The target is a type II toxin-antitoxin system VapC family toxin from Haliscomenobacter sp.

Target sequence: MSGRRLLLDSNIIIYVAKKQLDPGGFIQPEDELFISDISYMETLGYPFSDENEKRETTAILDVLFRFSIEESIVQKVVEIKQQRRIKLPDAIIAATAIVRNCAIVTRNVSDFQNFAGLVVINPM

Starting minibinder: MDAELEEARAKVERAKRLYEEYASSAGSGSPDSREMLEFLRILFRTNIRNLEEAERRARRRRRRQ

In silico complex, binder last:
Amino acid sequence: MSGRRLLLDSNIIIYVAKKQLDPGGFIQPEDELFISDISYMETLGYPFSDENEKRETTAILDVLFRFSIEESIVQKVVEIKQQRRIKLPDAIIAATAIVRNCAIVTRNVSDFQNFAGLVVINPM
Amino acid sequence: MDAELEEARAKVERAKRLYEEYASSAGSGSPDSREMLEFLRILFRTNIRNLEEAERRARRRRRRQ
Repeated sequence: MSGRRLLLDSNIIIYVAKKQLDPGGFIQPEDELFISDISYMETLGYPFSDENEKRETTAILDVLFRFSIEESIVQKVVEIKQQRRIKLPDAIIAATAIVRNCAIVTRNVSDFQNFAGLVVINPM
Repeated sequence: MDAELEEARAKVERAKRLYEEYASSAGSGSPDSREMLEFLRILFRTNIRNLEEAERRARRRRRRQ
């Protein structure tokens, strides 16, 4: 009927590329998949030792729709940081998910707990 | 030329090629291959939707001119 909008954390992409996470375990055919600017940078910066994993990760990132840090997200980040202690990268990811109406897919659920209306999914 | 629209079209084409390349090399039909193909198919569909949105934005920009 309707799909979810899923904002993927860097570790999720890395685990899929390393065959450590089966994407069929957390995605559904109707879902839409996105990545934030922050998670994109973290994934590209990952020190892969396996060239095939690096190539696959890079190819996935090249086609994964990326949300840029635009003004509405900047404003939401400011609001979040005024209300709680949170590291800037995490604030940007949370703000992106809120502004773009996405659930966050991450292993680090504790980083994103206690945001009203923010859905966090641990696919592991 | 509309840079946003051009980039959205290019991304759809790259997503399509990635899916097709993976499908041709994964002809064995292993469970891992099938799940990755579904993942890539969903990425491709997401890009198609985003292209449709970019097309709508481009039409609005032209009407103001």

All structures and binding effects described here came from computation, not measurement.

Round 1 paired R14K and L18F on the binder's first helix, and predicted affinity was about the same. Lysine kept arginine's salt bridge to target D62. Phenylalanine lay against target A59 and V63, as leucine had, and also reached I60. The starting design remained the running best.

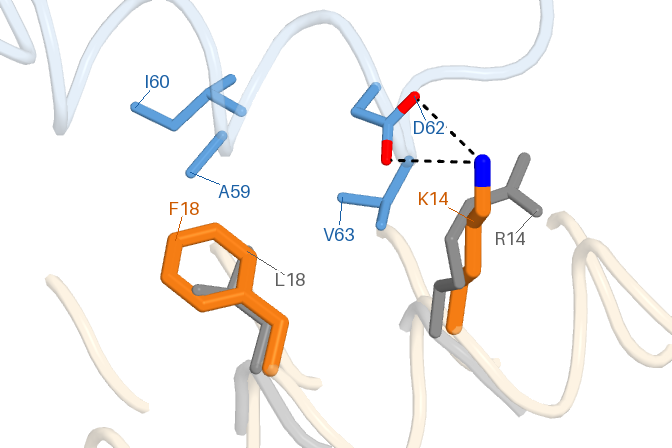
R14K and L18F beside target A59, I60, D62 and V63, with old side chains gray, new ones orange and target residues blue. Dashes in these pictures mark polar contacts in a single prediction; only those that persist from model to model count as bonds in the text.

Round 2 tested L18F alone, again leaving predicted affinity essentially unchanged. The ring made the same added contact with target I60, suggesting that this site had room for more bulk but did not reward it. L18 stayed.

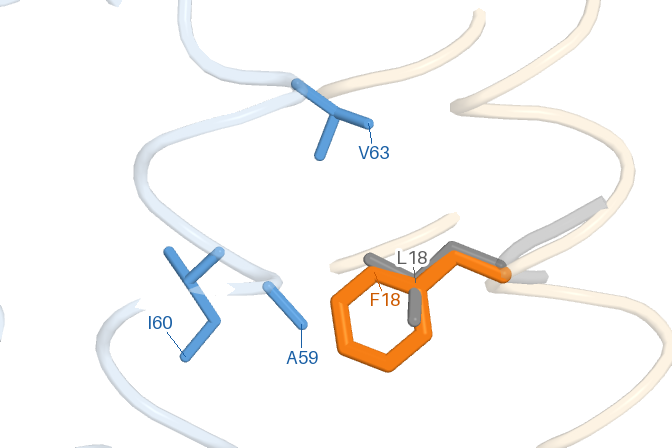
L18F with target A59, I60 and V63.

In round 3, K11Q gave a higher predicted affinity. Lysine had hydrogen-bonded to the backbone of target D62; glutamine bonded instead to the backbones of V63 and L64, while still touching V63. A neutral side chain may have suited this nonpolar stretch better than a charged one. The variant became the running best.

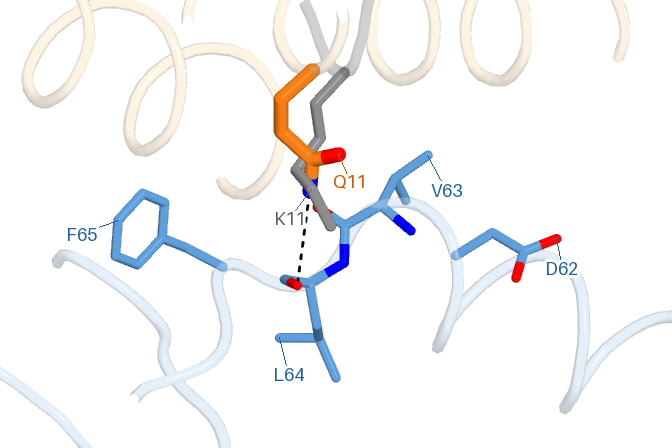
K11Q with target residues D62 to F65.

Round 4 combined Q11M, L18Q, E35W and N50W, with little effect on predicted affinity. M11 gave up glutamine's hydrogen bonds, while Q18 gained one to the backbone of target A59. On the second helix, W35 rested on target K19, D22 and P23, and W50 extended beyond F65 to F34 and F67. Gains and losses may have cancelled, and none of the mutations was kept.

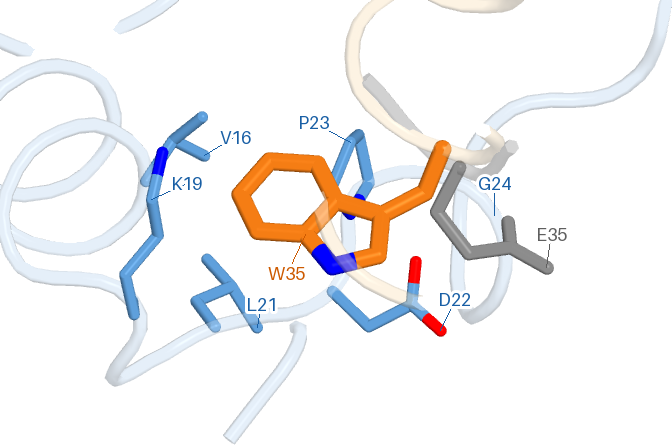
E35W near target K19, D22, P23 and G24.

With A15V and F39V in round 5, predicted affinity fell far lower. Binder F39 had filled a hydrophobic patch formed by target V16, P23, I27, L33 and I60, of which valine reached only P23. V15 touched target V63, as alanine had. The vacated patch was a plausible cause, though the mutations came together.

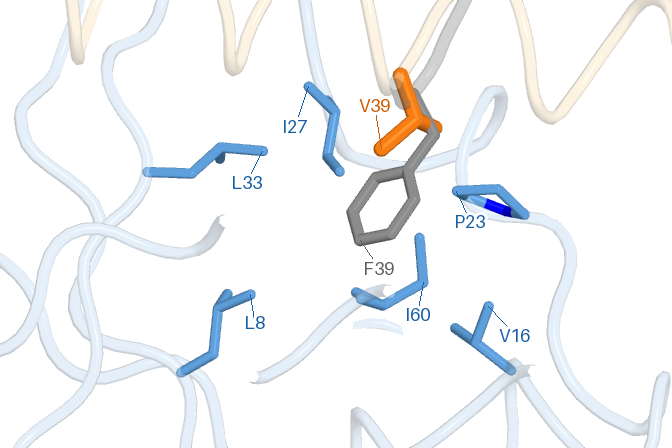
F39V among target L8, V16, P23, I27, L33 and I60.

Round 6 isolated A15V, and predicted affinity was lower. The contact with target V63 persisted, so contacts alone did not explain it; branched valine may have crowded the site or fitted the helix less well. The larger drop in round 5 implicated F39V as well. A15 and F39 both stayed.

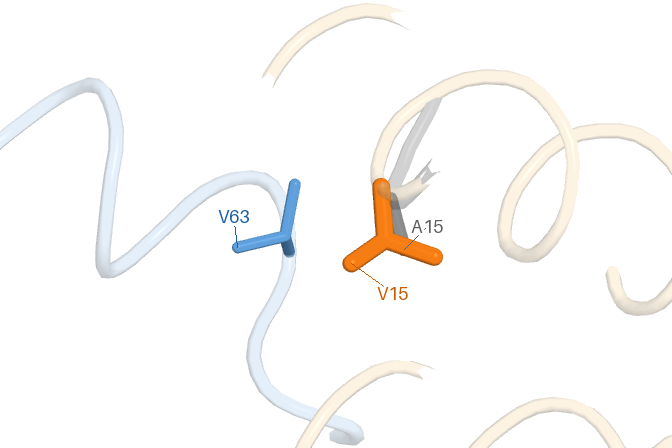
A15V beside target V63.

Round 7 introduced Q11L and S33M, which together produced a higher predicted affinity and a new running best. Leucine traded glutamine's hydrogen bonds for nonpolar contact with target V63, L64 and F65, and binder R14 gained a bond to the backbone of target D62. Binder position 33 had no lasting target contact before or after. That pointed toward L11, although neither mutation was tested alone.

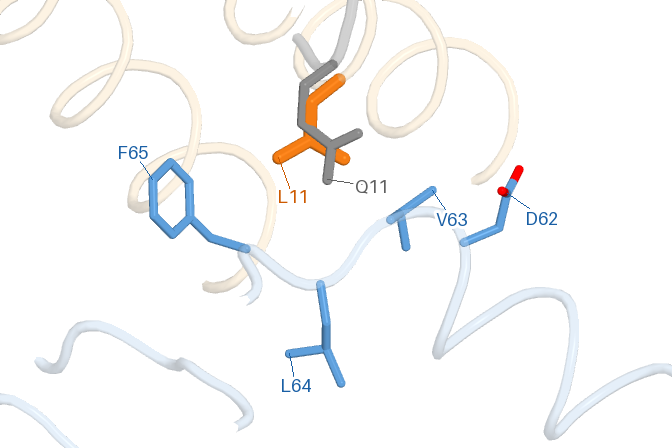
Q11L with target residues D62 to F65.

E35D, F39A, L43Q and T46V followed in round 8. Predicted affinity was far lower, and no reliable bound arrangement emerged. The set removed the binder's F39 ring, put a polar group against target L33 and L64, and replaced T46, which had hydrogen-bonded to the backbone of L33. The loss could not be assigned to any one mutation, and all were discarded.

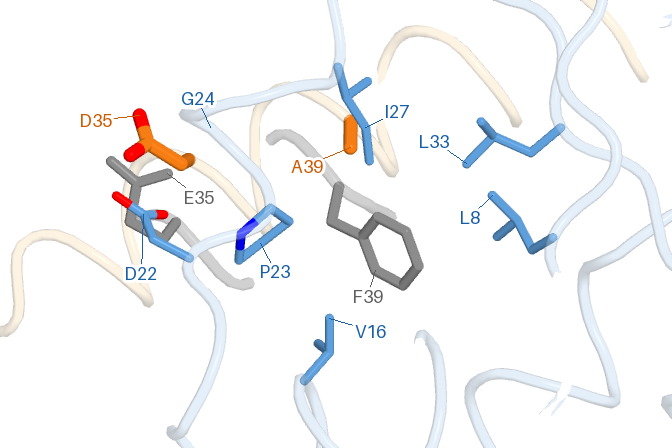
F39A and E35D near target V16, D22, P23, I27 and L33.

Round 9 made the single mutation E35S, and predicted affinity held roughly steady. Glutamate had sat near the like charge of target D22, whereas serine hydrogen-bonded to it. However, a bond to the backbone of target G24 disappeared and binder F39 lost touch with target V16, perhaps offsetting the benefit. E35 was retained.

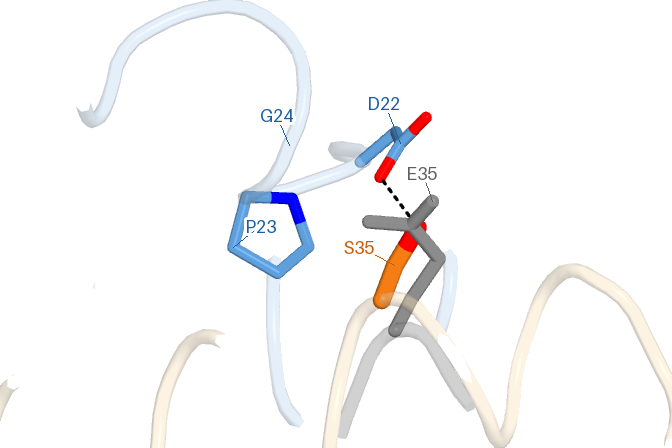
E35S with target D22, P23 and G24.

Predicted affinity after Y22K and N47Q, in round 10, was far lower. Binder Y22 had leaned on target E56 and hydrogen-bonded to it; lysine formed a salt bridge instead. Q47 preserved asparagine's bond to the backbone of target V63 and added contact with F65. These reasonable-looking exchanges did not explain the drop, and both were set aside.

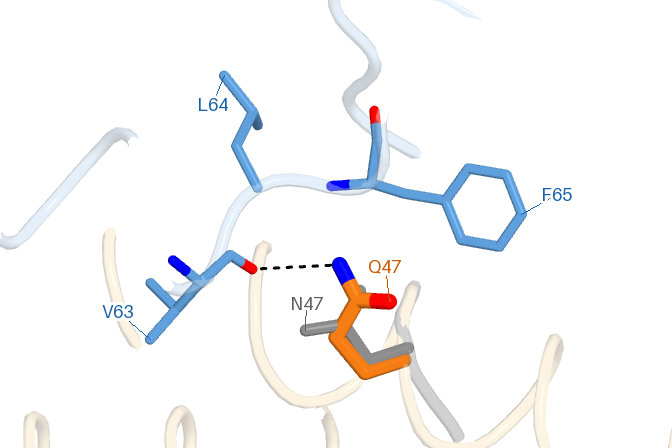
N47Q beside target V63, L64 and F65.

In round 11, L43E alone sent predicted affinity far lower. Glutamate still lay against target L33 and L64, but these nonpolar neighbours could not compensate a charge shielded from water, the likely cost. Binder L11 and F39 also lost contact with target L64 and V16, respectively. L43 stayed.

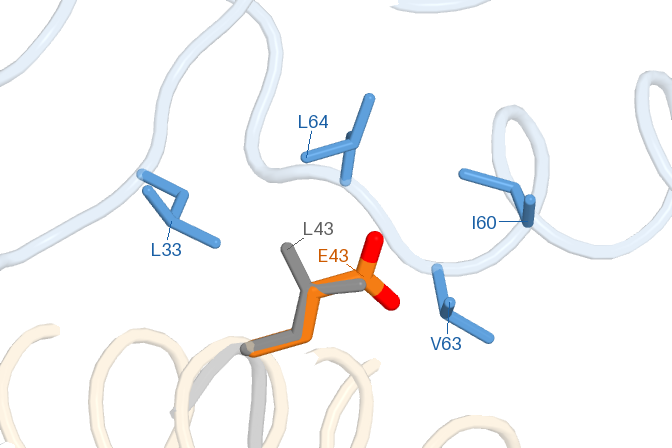
L43E among target L33, I60, V63 and L64.

Round 12 brought R14L, F39I, L43Y and N50L, for a far lower predicted affinity and no dependable model of the complex. Shrinking binder position 39 while enlarging 43 may have spoiled the fit to the target's hydrophobic surface, although the other mutations could have contributed. The running best stood.

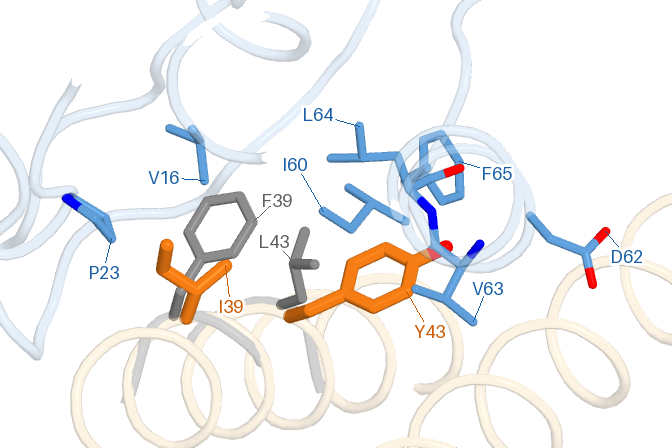
F39I and L43Y, laid onto the earlier design's pose, near target V16, P23, I60, V63 and L64.

M1E, Y22F, N47L and R49K made up round 13, and predicted affinity was again far lower. F22 could not hydrogen-bond to target E56, and L47 touched F65 but lost the bond to the backbone of V63. K49 kept the salt bridge to target E32 without arginine's bond to the E30 backbone, while position 1 stayed clear of the target. The lost hydrogen bonds may have mattered collectively, and nothing was carried forward.

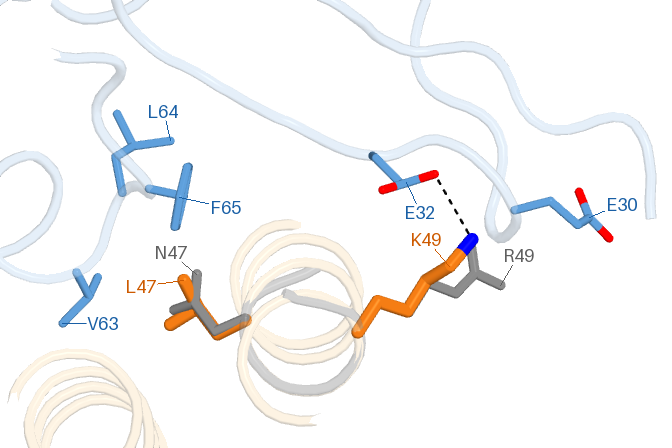
R49K and N47L with target E30, E32, V63, L64 and F65.

Round 14 examined N47Q by itself, and predicted affinity came out far lower, enough to account for round 10 without Y22K. The bond to target V63 survived, but binder L11 lost target L64 and binder E35 lost its bond to target G24. The longer side chain may have maintained its own bond only by shifting the binder. N47 was kept.

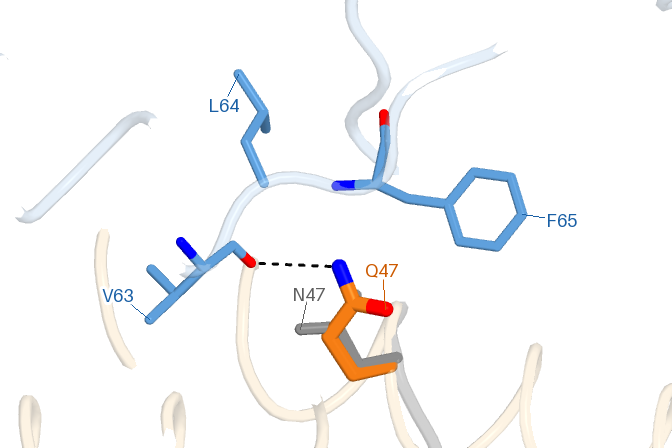
N47Q with target V63, L64 and F65.

Round 15 applied E35L, F39M, R49D and N50D. Predicted affinity was far lower, with no trustworthy placement of the binder. Flexible methionine replaced the ring in the hydrophobic patch, and aspartate replaced the arginine paired with target E32, probably turning attraction into repulsion. Their separate effects were unknown, and the set was dropped.

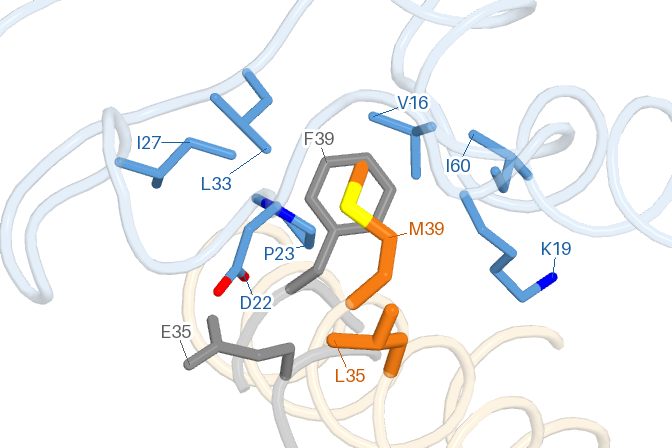
F39M and E35L near target V16, D22, P23, I27 and L33.

In round 16, R14M, D32S, E35S and L43I yielded a higher predicted affinity and became the running best. I43 added target V63 to leucine's contacts with L33 and L64, and S35 again hydrogen-bonded to target D22. M14 touched target D62 without the salt bridge, and S32 gave up contact with target K19. Binder E38 and I42 newly reached target I27 and D31, respectively. E35S alone had made little difference, so the gain presumably involved the other mutations, though none was isolated.

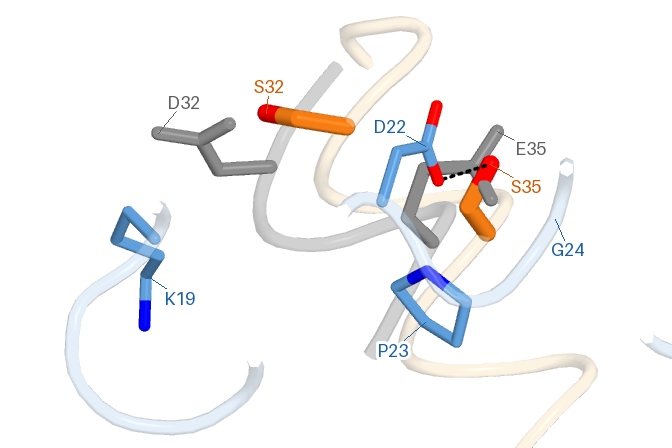
E35S and D32S near target K19, D22, P23 and G24.

This design was the best overall, with a confidently modelled interface and far higher predicted affinity than the start. It carried K11L, R14M, D32S, S33M, E35S and L43I.

Final sequence: MDAELEEARALVEMAKRLYEEYASSAGSGSPSMRSMLEFLRIIFRTNIRNLEEAERRARRRRRRQ

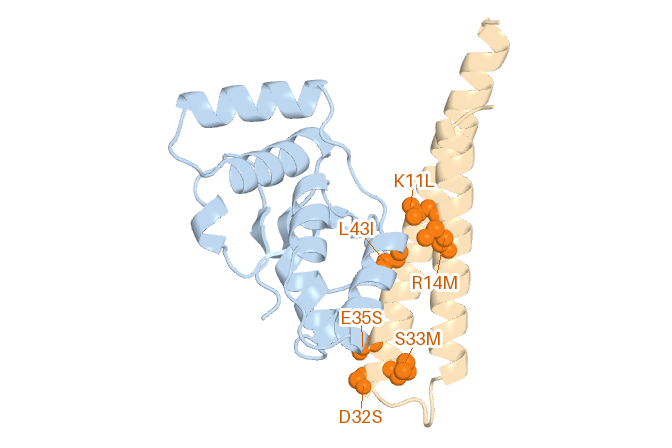
The whole final complex, with the target pale blue, the binder pale orange and side chains that differ from the start as orange spheres.

Against this target, the predictions favor a closely fitted hydrophobic core: phenylalanine at binder position 39 over target V16, P23, I27 and L33, and isoleucine or leucine at 43 against target L33 and L64. Around target V63, they favor an uncharged residue at binder position 11, leucine in the best design, with small alanine at 15 and short asparagine at 47 to bond to the backbone. Binder Y22, T46 and R49 supplied polar contacts to target E56, the L33 backbone and E32, though their individual worth was untested. Positions 14, 18 and 35 appeared more tolerant, and the salt bridge to target D62 was dispensable. The predictions argue against charge at 43, valine at 15, lengthening or replacing N47, and giving up the ring at 39.